Nanobody replacements at the interface with Clostridium FliT

The target is the flagellar protein FliT from Clostridium. Its site is a mostly helical surface with a short loop, where a polar stretch lies beside a hydrophobic patch.

Target sequence: MNELRESLVKFNKLTLKIINNIKEGNIDSIDSLMDDRQEIINLIESIDYSKEEFIEICTELKIIENNNELEKMIKNKKEELRNEIGELKVTRKANSGYNHRNSNGLIFSKKI

Starting nanobody (VHH) sequence: QVQLVETGGGLVQAGGSLRLSCVASGGTSSINNMGWFRQAPGKERDFVAGIRLSDGSPYYQDSVKGRFTISRDNAKNTVYLQMNSLKPEDTAVYYCKAHFFFGASRSGPPHVWGRGTLVTVSS

Co-folded model of the target and the binder:
């Protein structure tokens, strides 16, 4: 029907695609998919829509629930990667080397 | 709740410049994006520019690209619109908008508007 609905449908499809990729361990494309999702957010911001219309569509498509699941999954994945890097640092200290690596990957440098 | 106050509007000759400011107050930590719309007399309110507050990534309507620059100062909860090479068709009330896309708003509004600031560009 309108720009808002089309954009929210696309946003939700991207959200679900990212969730599925994380579940399958396919993390290589997540940064680009998150960028695509942000471009949809920018597009939605550019529309002069009513609050009531936004809430109605988000409720219908369960957008907030899906977004909350994605944010939880990203948080958990960041914690897993941080723990793996911590274990690697312990191994390197046992070998008496001073190698410190920044653990910030592209996908997991996003600020909320 | 979040309140937005625009300043910096006024009268300027064509070819001139103005800088608009939008100061956000209230529960500002939930704001995801901020931006500017404008409404000329007798016209619908149109998007001008937006910015993602987390990293400063700007987004522009095509008609203002190269002339307008949006920027942010997160410490002051302020977003700026630098408007250069102004034309009479830029004459409008400029509104600041804050968007809470998926912030604390499970049941709250997705955005809030400022009261607007008038920009008049004379030929």
């Amino acid at each position: 029907m309108n720009e808002l609905r089309e954009s929210l449908v696309k946003f939700n499809k991207l959200t679900l695609k990212i969730i599925n990729n994380i579940k399958e361990g396919n993390i290589d494309s997540i940064d680009s998919l998150m960028d695509d999702r942000q471009e949809i957010i920018n597009l939605i911001e550019s529309i002069d829509y009513s609050k009531e219309e936004f809430i109605e569509i988000c409720t219908e498509l369960k957008i907030i629930e899906n977004n909350n699941e994605l944010e939880k999954m990203i948080k958990n994945k960041k914690e897993e990667l941080r723990n793996e890097i911590g274990e690697l640092k312990v191994t390197r200290k046992a070998n008496s080397g001073y190698n410190h690596r920044n653990s910030n990957g592209l996908i997991f440098s996003k600020k909320i | 709740q979040v309140q937005l106050v625009e300043t910096g509007g006024g009268l300027v000759q064509a070819g001139g410049s103005l800088r608009l400011s939008c100061v956000a107050s209230g529960g500002t930590s939930s704001i995801n994006n901020m931006g500017w719309f404008r409404q000329a007399p007798g016209k619908e309110r149109d998007f001008v520019a937006g910015i993602r507050l987390s990293d400063g990534s700007p987004y522009y309507q095509d008609s203002v690209k190269g002339r307008f620059t949006i920027s942010r100062d997160n410490a002051k909860n302020t977003v700026y619109l630098q408007m250069n090479s102004l034309k009479p068709e830029d004459t409008a009330v400029y509104y600041c908008k804050a968007h809470f896309f998926f912030g604390a708003s499970r049941s709250g509004p997705p955005h809030v508007w400022g009261r607007g600031t008038l920009v008049t560009v004379s030929s």

Every structure and binding outcome here comes from computation, with nothing measured. Numbering runs sequentially along each chain and follows no antibody scheme.

In the starting model, the nanobody's CDR1 and CDR2 face the target's polar Gln38, Asn42 and Glu45, while its framework covers target Ser46, Ile47 and Asp48. CDR3 reaches the patch around target Phe11 and Phe54. Each mutant is made from, and compared with, the baseline, meaning the best design so far.

With S54F in CDR2, predicted affinity falls. Binder Ser54 has no steady target contact, and the mutant cannot be placed confidently on FliT. No lost serine interaction accounts for the result.

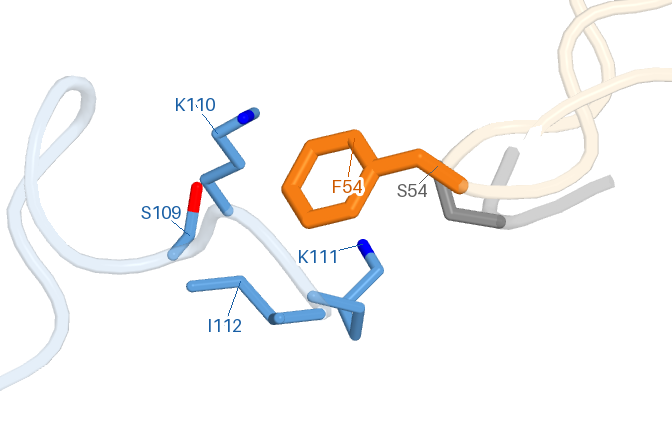
S54F overlaid on the baseline pose near target Lys111 and Ile112, with the old side chain gray, the new one orange and target residues blue. Each close-up shows one of several predicted models, with close polar atoms joined by dashes; the text follows the consensus of the predictions, so the two can differ.

G35Y in CDR1 is predicted to be damaging. Binder Gly35 hydrogen-bonds to target Glu45 through its backbone, and with tyrosine there is no reliable model of the complex. So close an approach probably leaves little room for a ring.

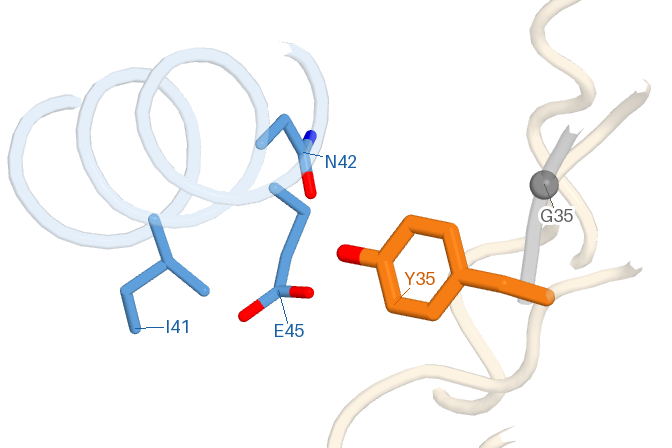
G35Y beside target Ile41, Asn42 and Glu45.

For K97E in CDR3, the predicted effect is negative. Binder Lys97 donates hydrogen bonds to the backbone of target Glu45 and Ile47. Glutamate cannot do this and brings negative charge toward an acidic stretch, which may explain why the mutant's placement is uncertain.

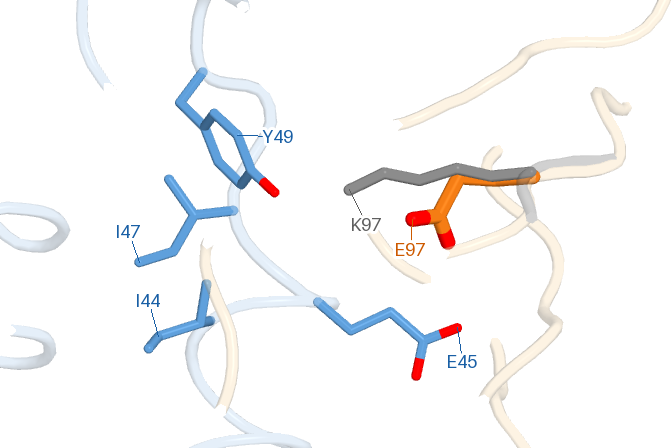
K97E overlaid on the baseline pose, with target Glu45, Ile47 and Tyr49.

S54P is predicted to be tolerated. Where serine had no steady partner, proline grazes target Lys111 and Ile112, and binder Arg52 gains a hydrogen bond to the backbone of that lysine. These contacts with the end of the target chain appear to add little, and the starting design remains the baseline.

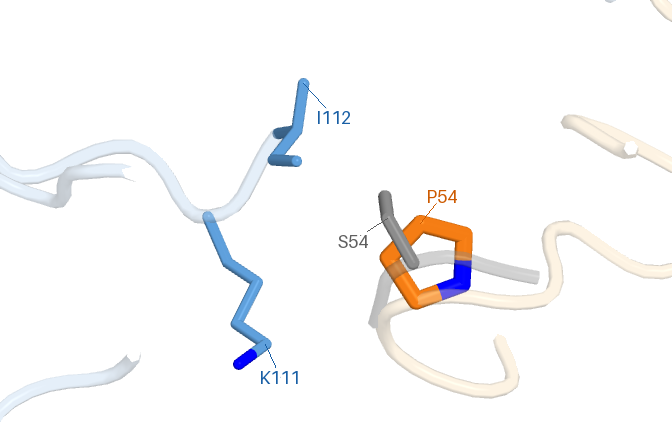
S54P next to target Lys111 and Ile112.

When G50H and R52N are made together in CDR2, predicted affinity rises. Binder Gly50 had no lasting contact, whereas His50 hydrogen-bonds to target Asn42 and lies against both it and Glu45. Binder Asn52 gives up the arginine's contact with target Gln38. Elsewhere, binder Pro110 reaches target Ile55, and binder Lys97 loses its bond to the target Glu45 backbone. Histidine plausibly fills an empty space with a suitably polar ring, though neither replacement is tested alone. The pair is carried forward as the new baseline.

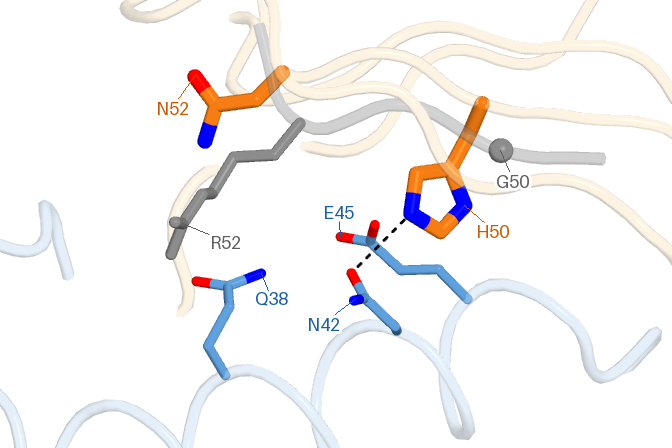
G50H and R52N with target Gln38, Asn42 and Glu45.

H50R brings a large predicted loss. The histidine's fit against target Asn42 and Glu45 gives way to a complex with no dependable orientation. Although arginine could in principle pair with glutamate, it may be too long for a space that accepts glycine or histidine.

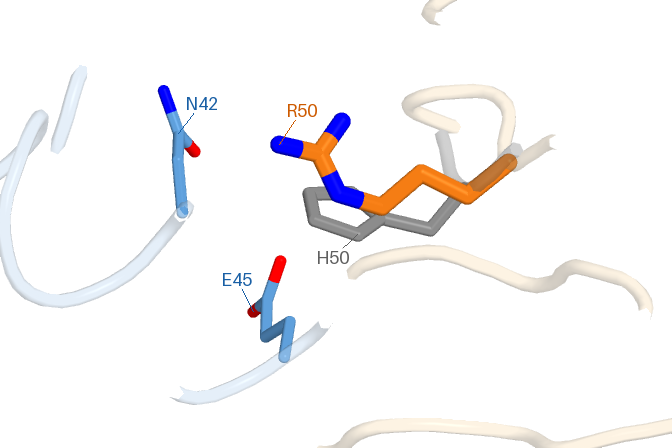
H50R facing target Asn42 and Glu45.

With P110F in CDR3, the modelled interface deteriorates sharply. Binder Pro110 rests against target Lys51, Phe54 and Ile55, while the phenylalanine mutant cannot be positioned with confidence. Proline offers a compact nonpolar surface and restricts the backbone, and either property could matter here.

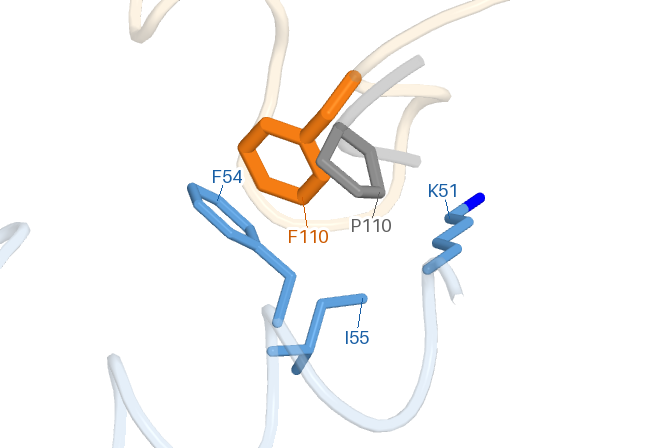
P110F among target Lys51, Phe54 and Ile55.

Combining Y59L in CDR2 with F102Y in CDR3 is predicted to be severely damaging. In the baseline, binder Tyr59 lies against target Asn42, and binder Phe102 against target Phe11, Phe54, Ile63 and Asn67. The mutant yields no trustworthy arrangement. Losing a flat ring at one position or pushing a hydroxyl into largely nonpolar surroundings at the other could be responsible.

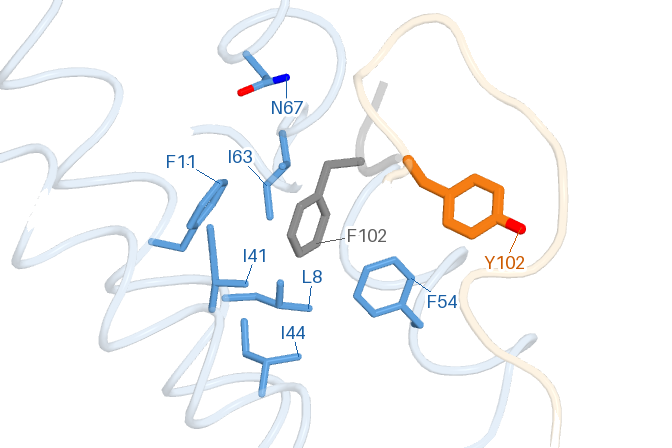
F102Y surrounded by target Phe11, Phe54, Ile63 and Asn67.

F102L with G103Y leaves predicted affinity about level. Binder Leu102 keeps only target Phe11 from the phenylalanine's partners, and Tyr103 has no steady contact where glycine brushed target Ile64. Contacts from binder Ser54 to target Lys111 and binder Pro110 to target Ile55 also disappear. A smaller hydrophobe thus seems acceptable at 102, at least in this pairing, which is not kept.

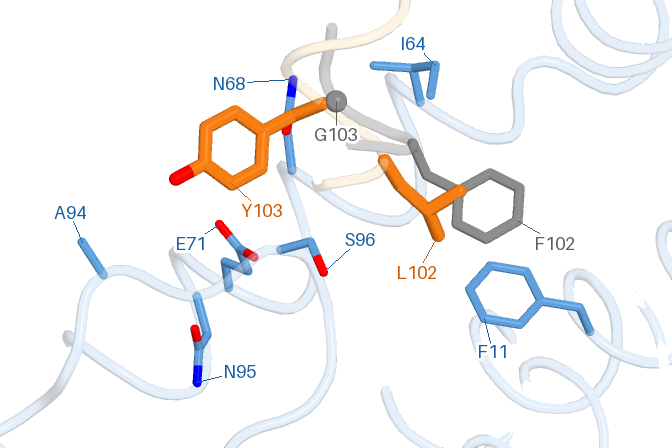
F102L and G103Y with target Phe11, Ile64 and Asn68.

Predicted affinity falls steeply with Y59S. The binder's tyrosine ring covers target Asn42, and with serine the complex has no well-defined placement. Serine retains a hydroxyl but little packing surface, suggesting that the ring is the useful part.

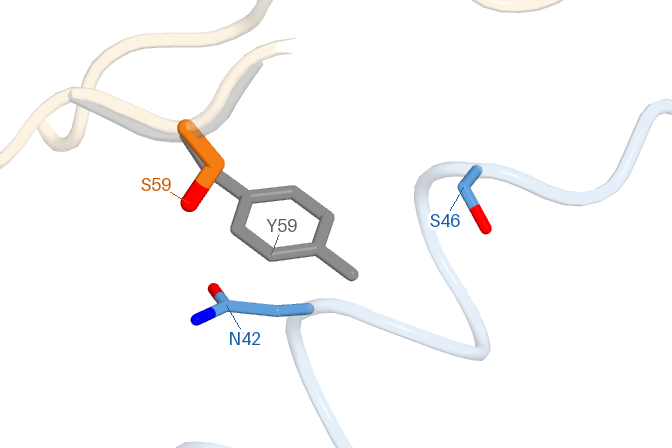
Y59S overlaid on the baseline pose, near target Asn42 and Ser46.

Y59D has a strongly negative predicted effect. Again the ring against target Asn42 is removed, and no reliable complex emerges. Aspartate is short and costly to strip of water, so it is probably a poor substitute for an aromatic face.

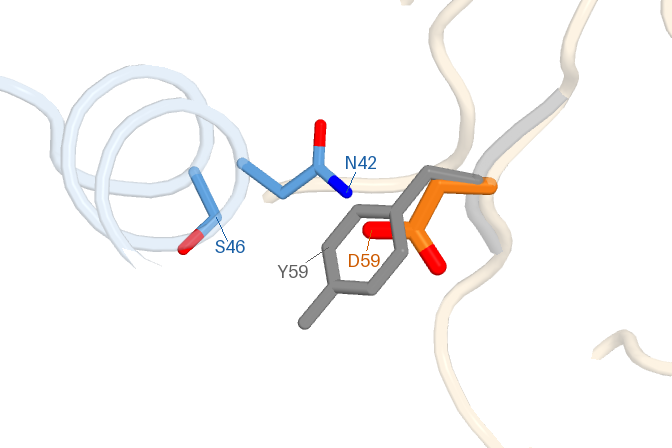
Y59D overlaid on the baseline pose, beside target Asn42 and Ser46.

Y59H gives a predicted loss, milder than with serine or aspartate. Binder His59 still lies against target Asn42 and adds a hydrogen bond to it, but binder His50 loses its own bond to that residue. The histidines may compete for one partner, or the smaller, more polar ring may cover it less well.

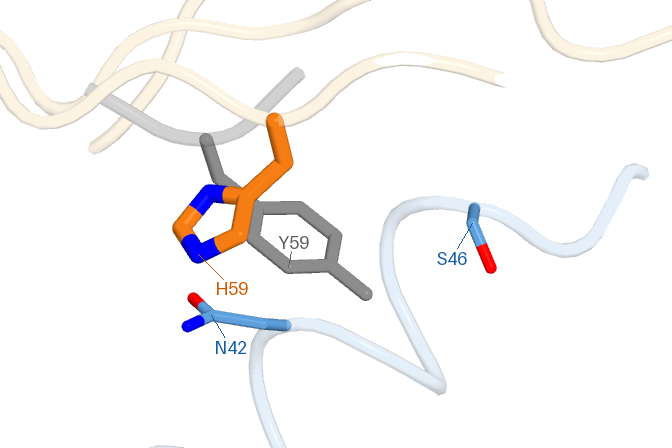
Y59H with target Asn42 and Ser46.

With H99S in CDR3, the modelled interface improves greatly. Binder His99 merely rested against target Glu45, whereas Ser99 hydrogen-bonds to it, and binder Lys97 now forms a salt bridge with the same glutamate. Binder Asn33 loses its bond to that residue, and the bond from binder His50 shifts to the backbone of target Asn42. The small hydroxyl side chain probably gives the carboxylate room to settle between a donor and a positive charge. This mutant becomes the baseline.

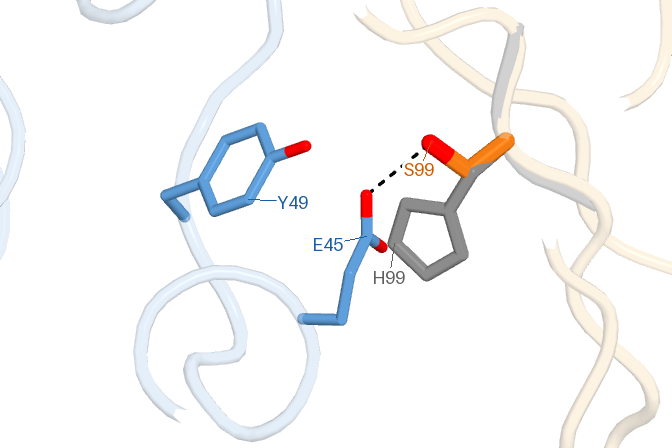
H99S beside target Glu45 and Tyr49.

F101Y and P110W together cause a large predicted loss. Binder Phe101 contacted target Leu8, Phe11 and Phe54. The tyrosine instead meets target Ile41, Ile44, Glu45 and Phe54, hydrogen-bonding to Glu45 and Tyr49. Binder Trp110 keeps target Phe54 and Ile55 but trades Lys51 for Ile64, and binder Pro109 also leaves that lysine. The new contacts may come at the price of a displaced CDR3, though the two effects cannot be separated here.

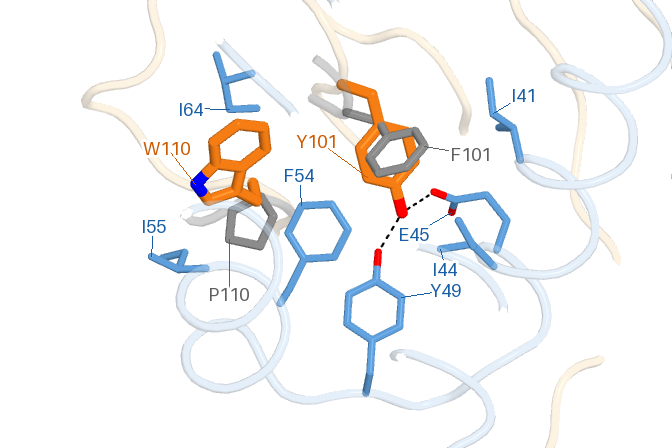
F101Y and P110W with target Glu45, Tyr49, Phe54, Ile55 and Ile64.

The predicted effect of F101M is neutral, and the baseline stands. Methionine lies against target Ile41 and Glu45 in place of Leu8, Phe11 and Phe54. A flexible nonpolar chain apparently finds comparable packing nearby, so binder position 101 need not be aromatic.

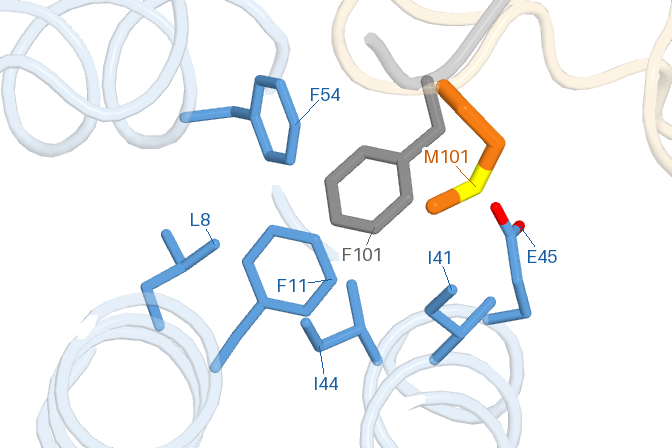
F101M among target Leu8, Phe11, Ile41, Glu45 and Phe54.

P110M is predicted to be highly damaging. Of the proline's target partners, methionine retains Phe54 but loses Lys51 and Ile55, and binder Pro109 again parts from target Lys51. Since both a flexible chain and aromatic rings fare poorly, proline's likely role is to shape this part of CDR3 against the helix.

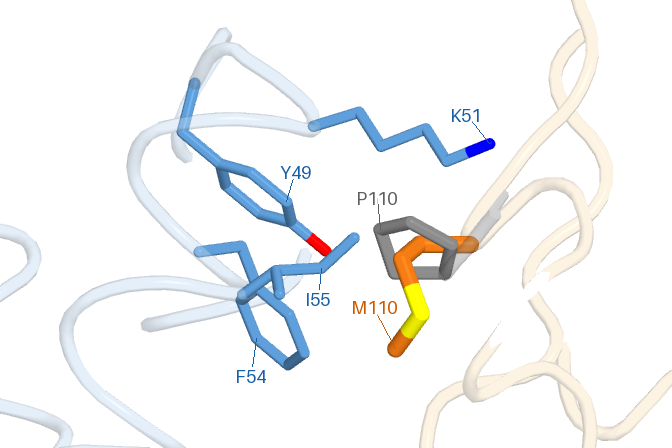
P110M near target Tyr49, Lys51, Phe54 and Ile55.

N33R in CDR1 produces a predicted gain. Binder Asn33 only skims target Glu45 in the baseline, while arginine lies along it and hydrogen-bonds to target Gln38 and Asn42. Binder Phe102 also exchanges target Ile41 for Ile64. Arginine's reach and hydrogen-bond donors seem well suited to amides beside an acidic residue. The replacement joins the baseline.

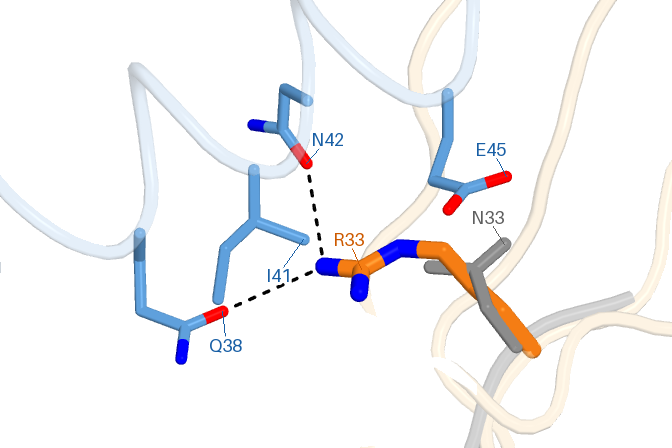
N33R facing target Gln38, Asn42 and Glu45.

Predicted affinity holds steady with N32E. Binder Asn32 has no persistent contact, and glutamate makes only glancing contact with target Lys111 and Ile112. No salt bridge appears despite the opposite charges, and the replacement is not carried forward.

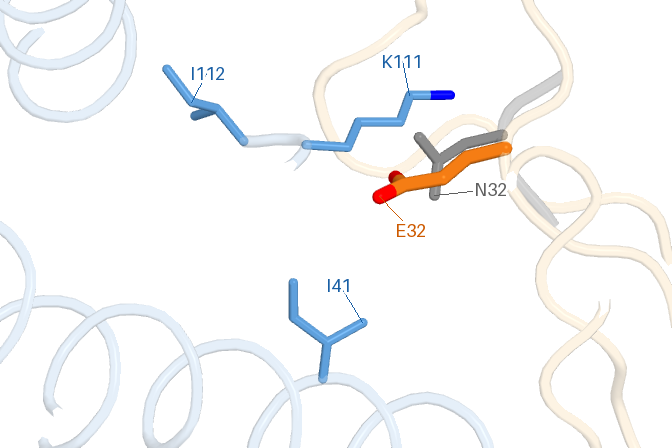
N32E with target Ile41, Lys111 and Ile112.

Y59F with R106Y is predicted to be tolerated, without a gain, and is not adopted. Binder Phe59 covers target Asn42 as tyrosine did, suggesting that the hydroxyl is dispensable. In CDR3, Tyr106 only brushes target Ile64, against which arginine rested. Binder Phe101 loses target Phe11, Ile41 and Ile44, while binder Phe102 picks up Ile41. The contacts do not show why these losses cost so little.

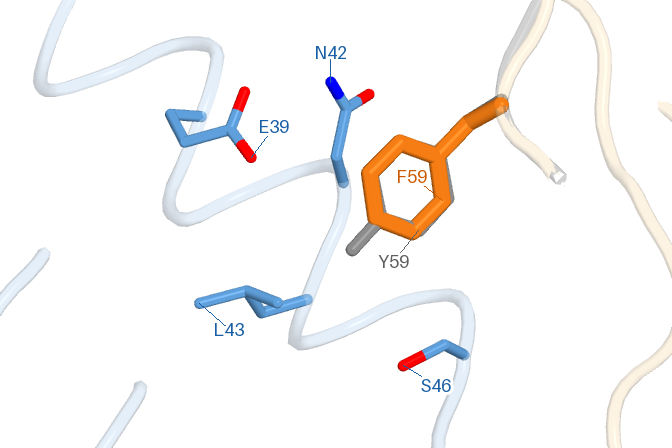
Y59F beside target Glu39, Asn42, Leu43 and Ser46.

The best design overall carries N33R, G50H, R52N and H99S. Its predicted gain over the start is large, and its interface is modelled with confidence.

Final sequence: QVQLVETGGGLVQAGGSLRLSCVASGGTSSINRMGWFRQAPGKERDFVAHINLSDGSPYYQDSVKGRFTISRDNAKNTVYLQMNSLKPEDTAVYYCKASFFFGASRSGPPHVWGRGTLVTVSS

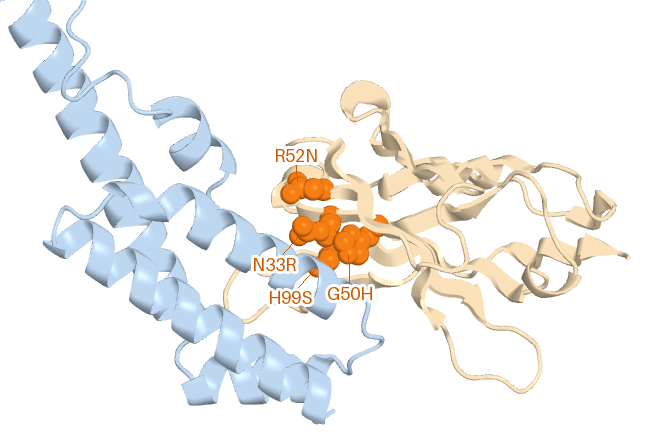
The final complex, with the target pale blue, the binder pale orange and the side chains of N33R, G50H, R52N and H99S as orange spheres.

For the target's polar Gln38, Asn42 and Glu45, the predictions favor hydrogen-bond donors sized to the available space. On the binder, that means a long arginine at 33, a compact histidine at 50 (introduced along with Asn52), a small serine at 99 and a positive lysine at 97. They also favor a six-membered aromatic ring at 59 to cover target Asn42.

For the hydrophobic patch, they favor nonpolar side chains at binder 101 and 102, with some latitude in shape, and proline at 110 against target Lys51, Phe54 and Ile55. The binder's framework Phe37, Arg45 and Phe47 cover target Ser46 to Asp48, with a salt bridge to the aspartate, though no mutant tests them.

The predictions argue against bulky replacements at binder 35 and 110, arginine at 50, phenylalanine at 54, negative charge at 97 and smaller polar residues at 59. Light contacts with the target's C-terminal tail bring no predicted advantage.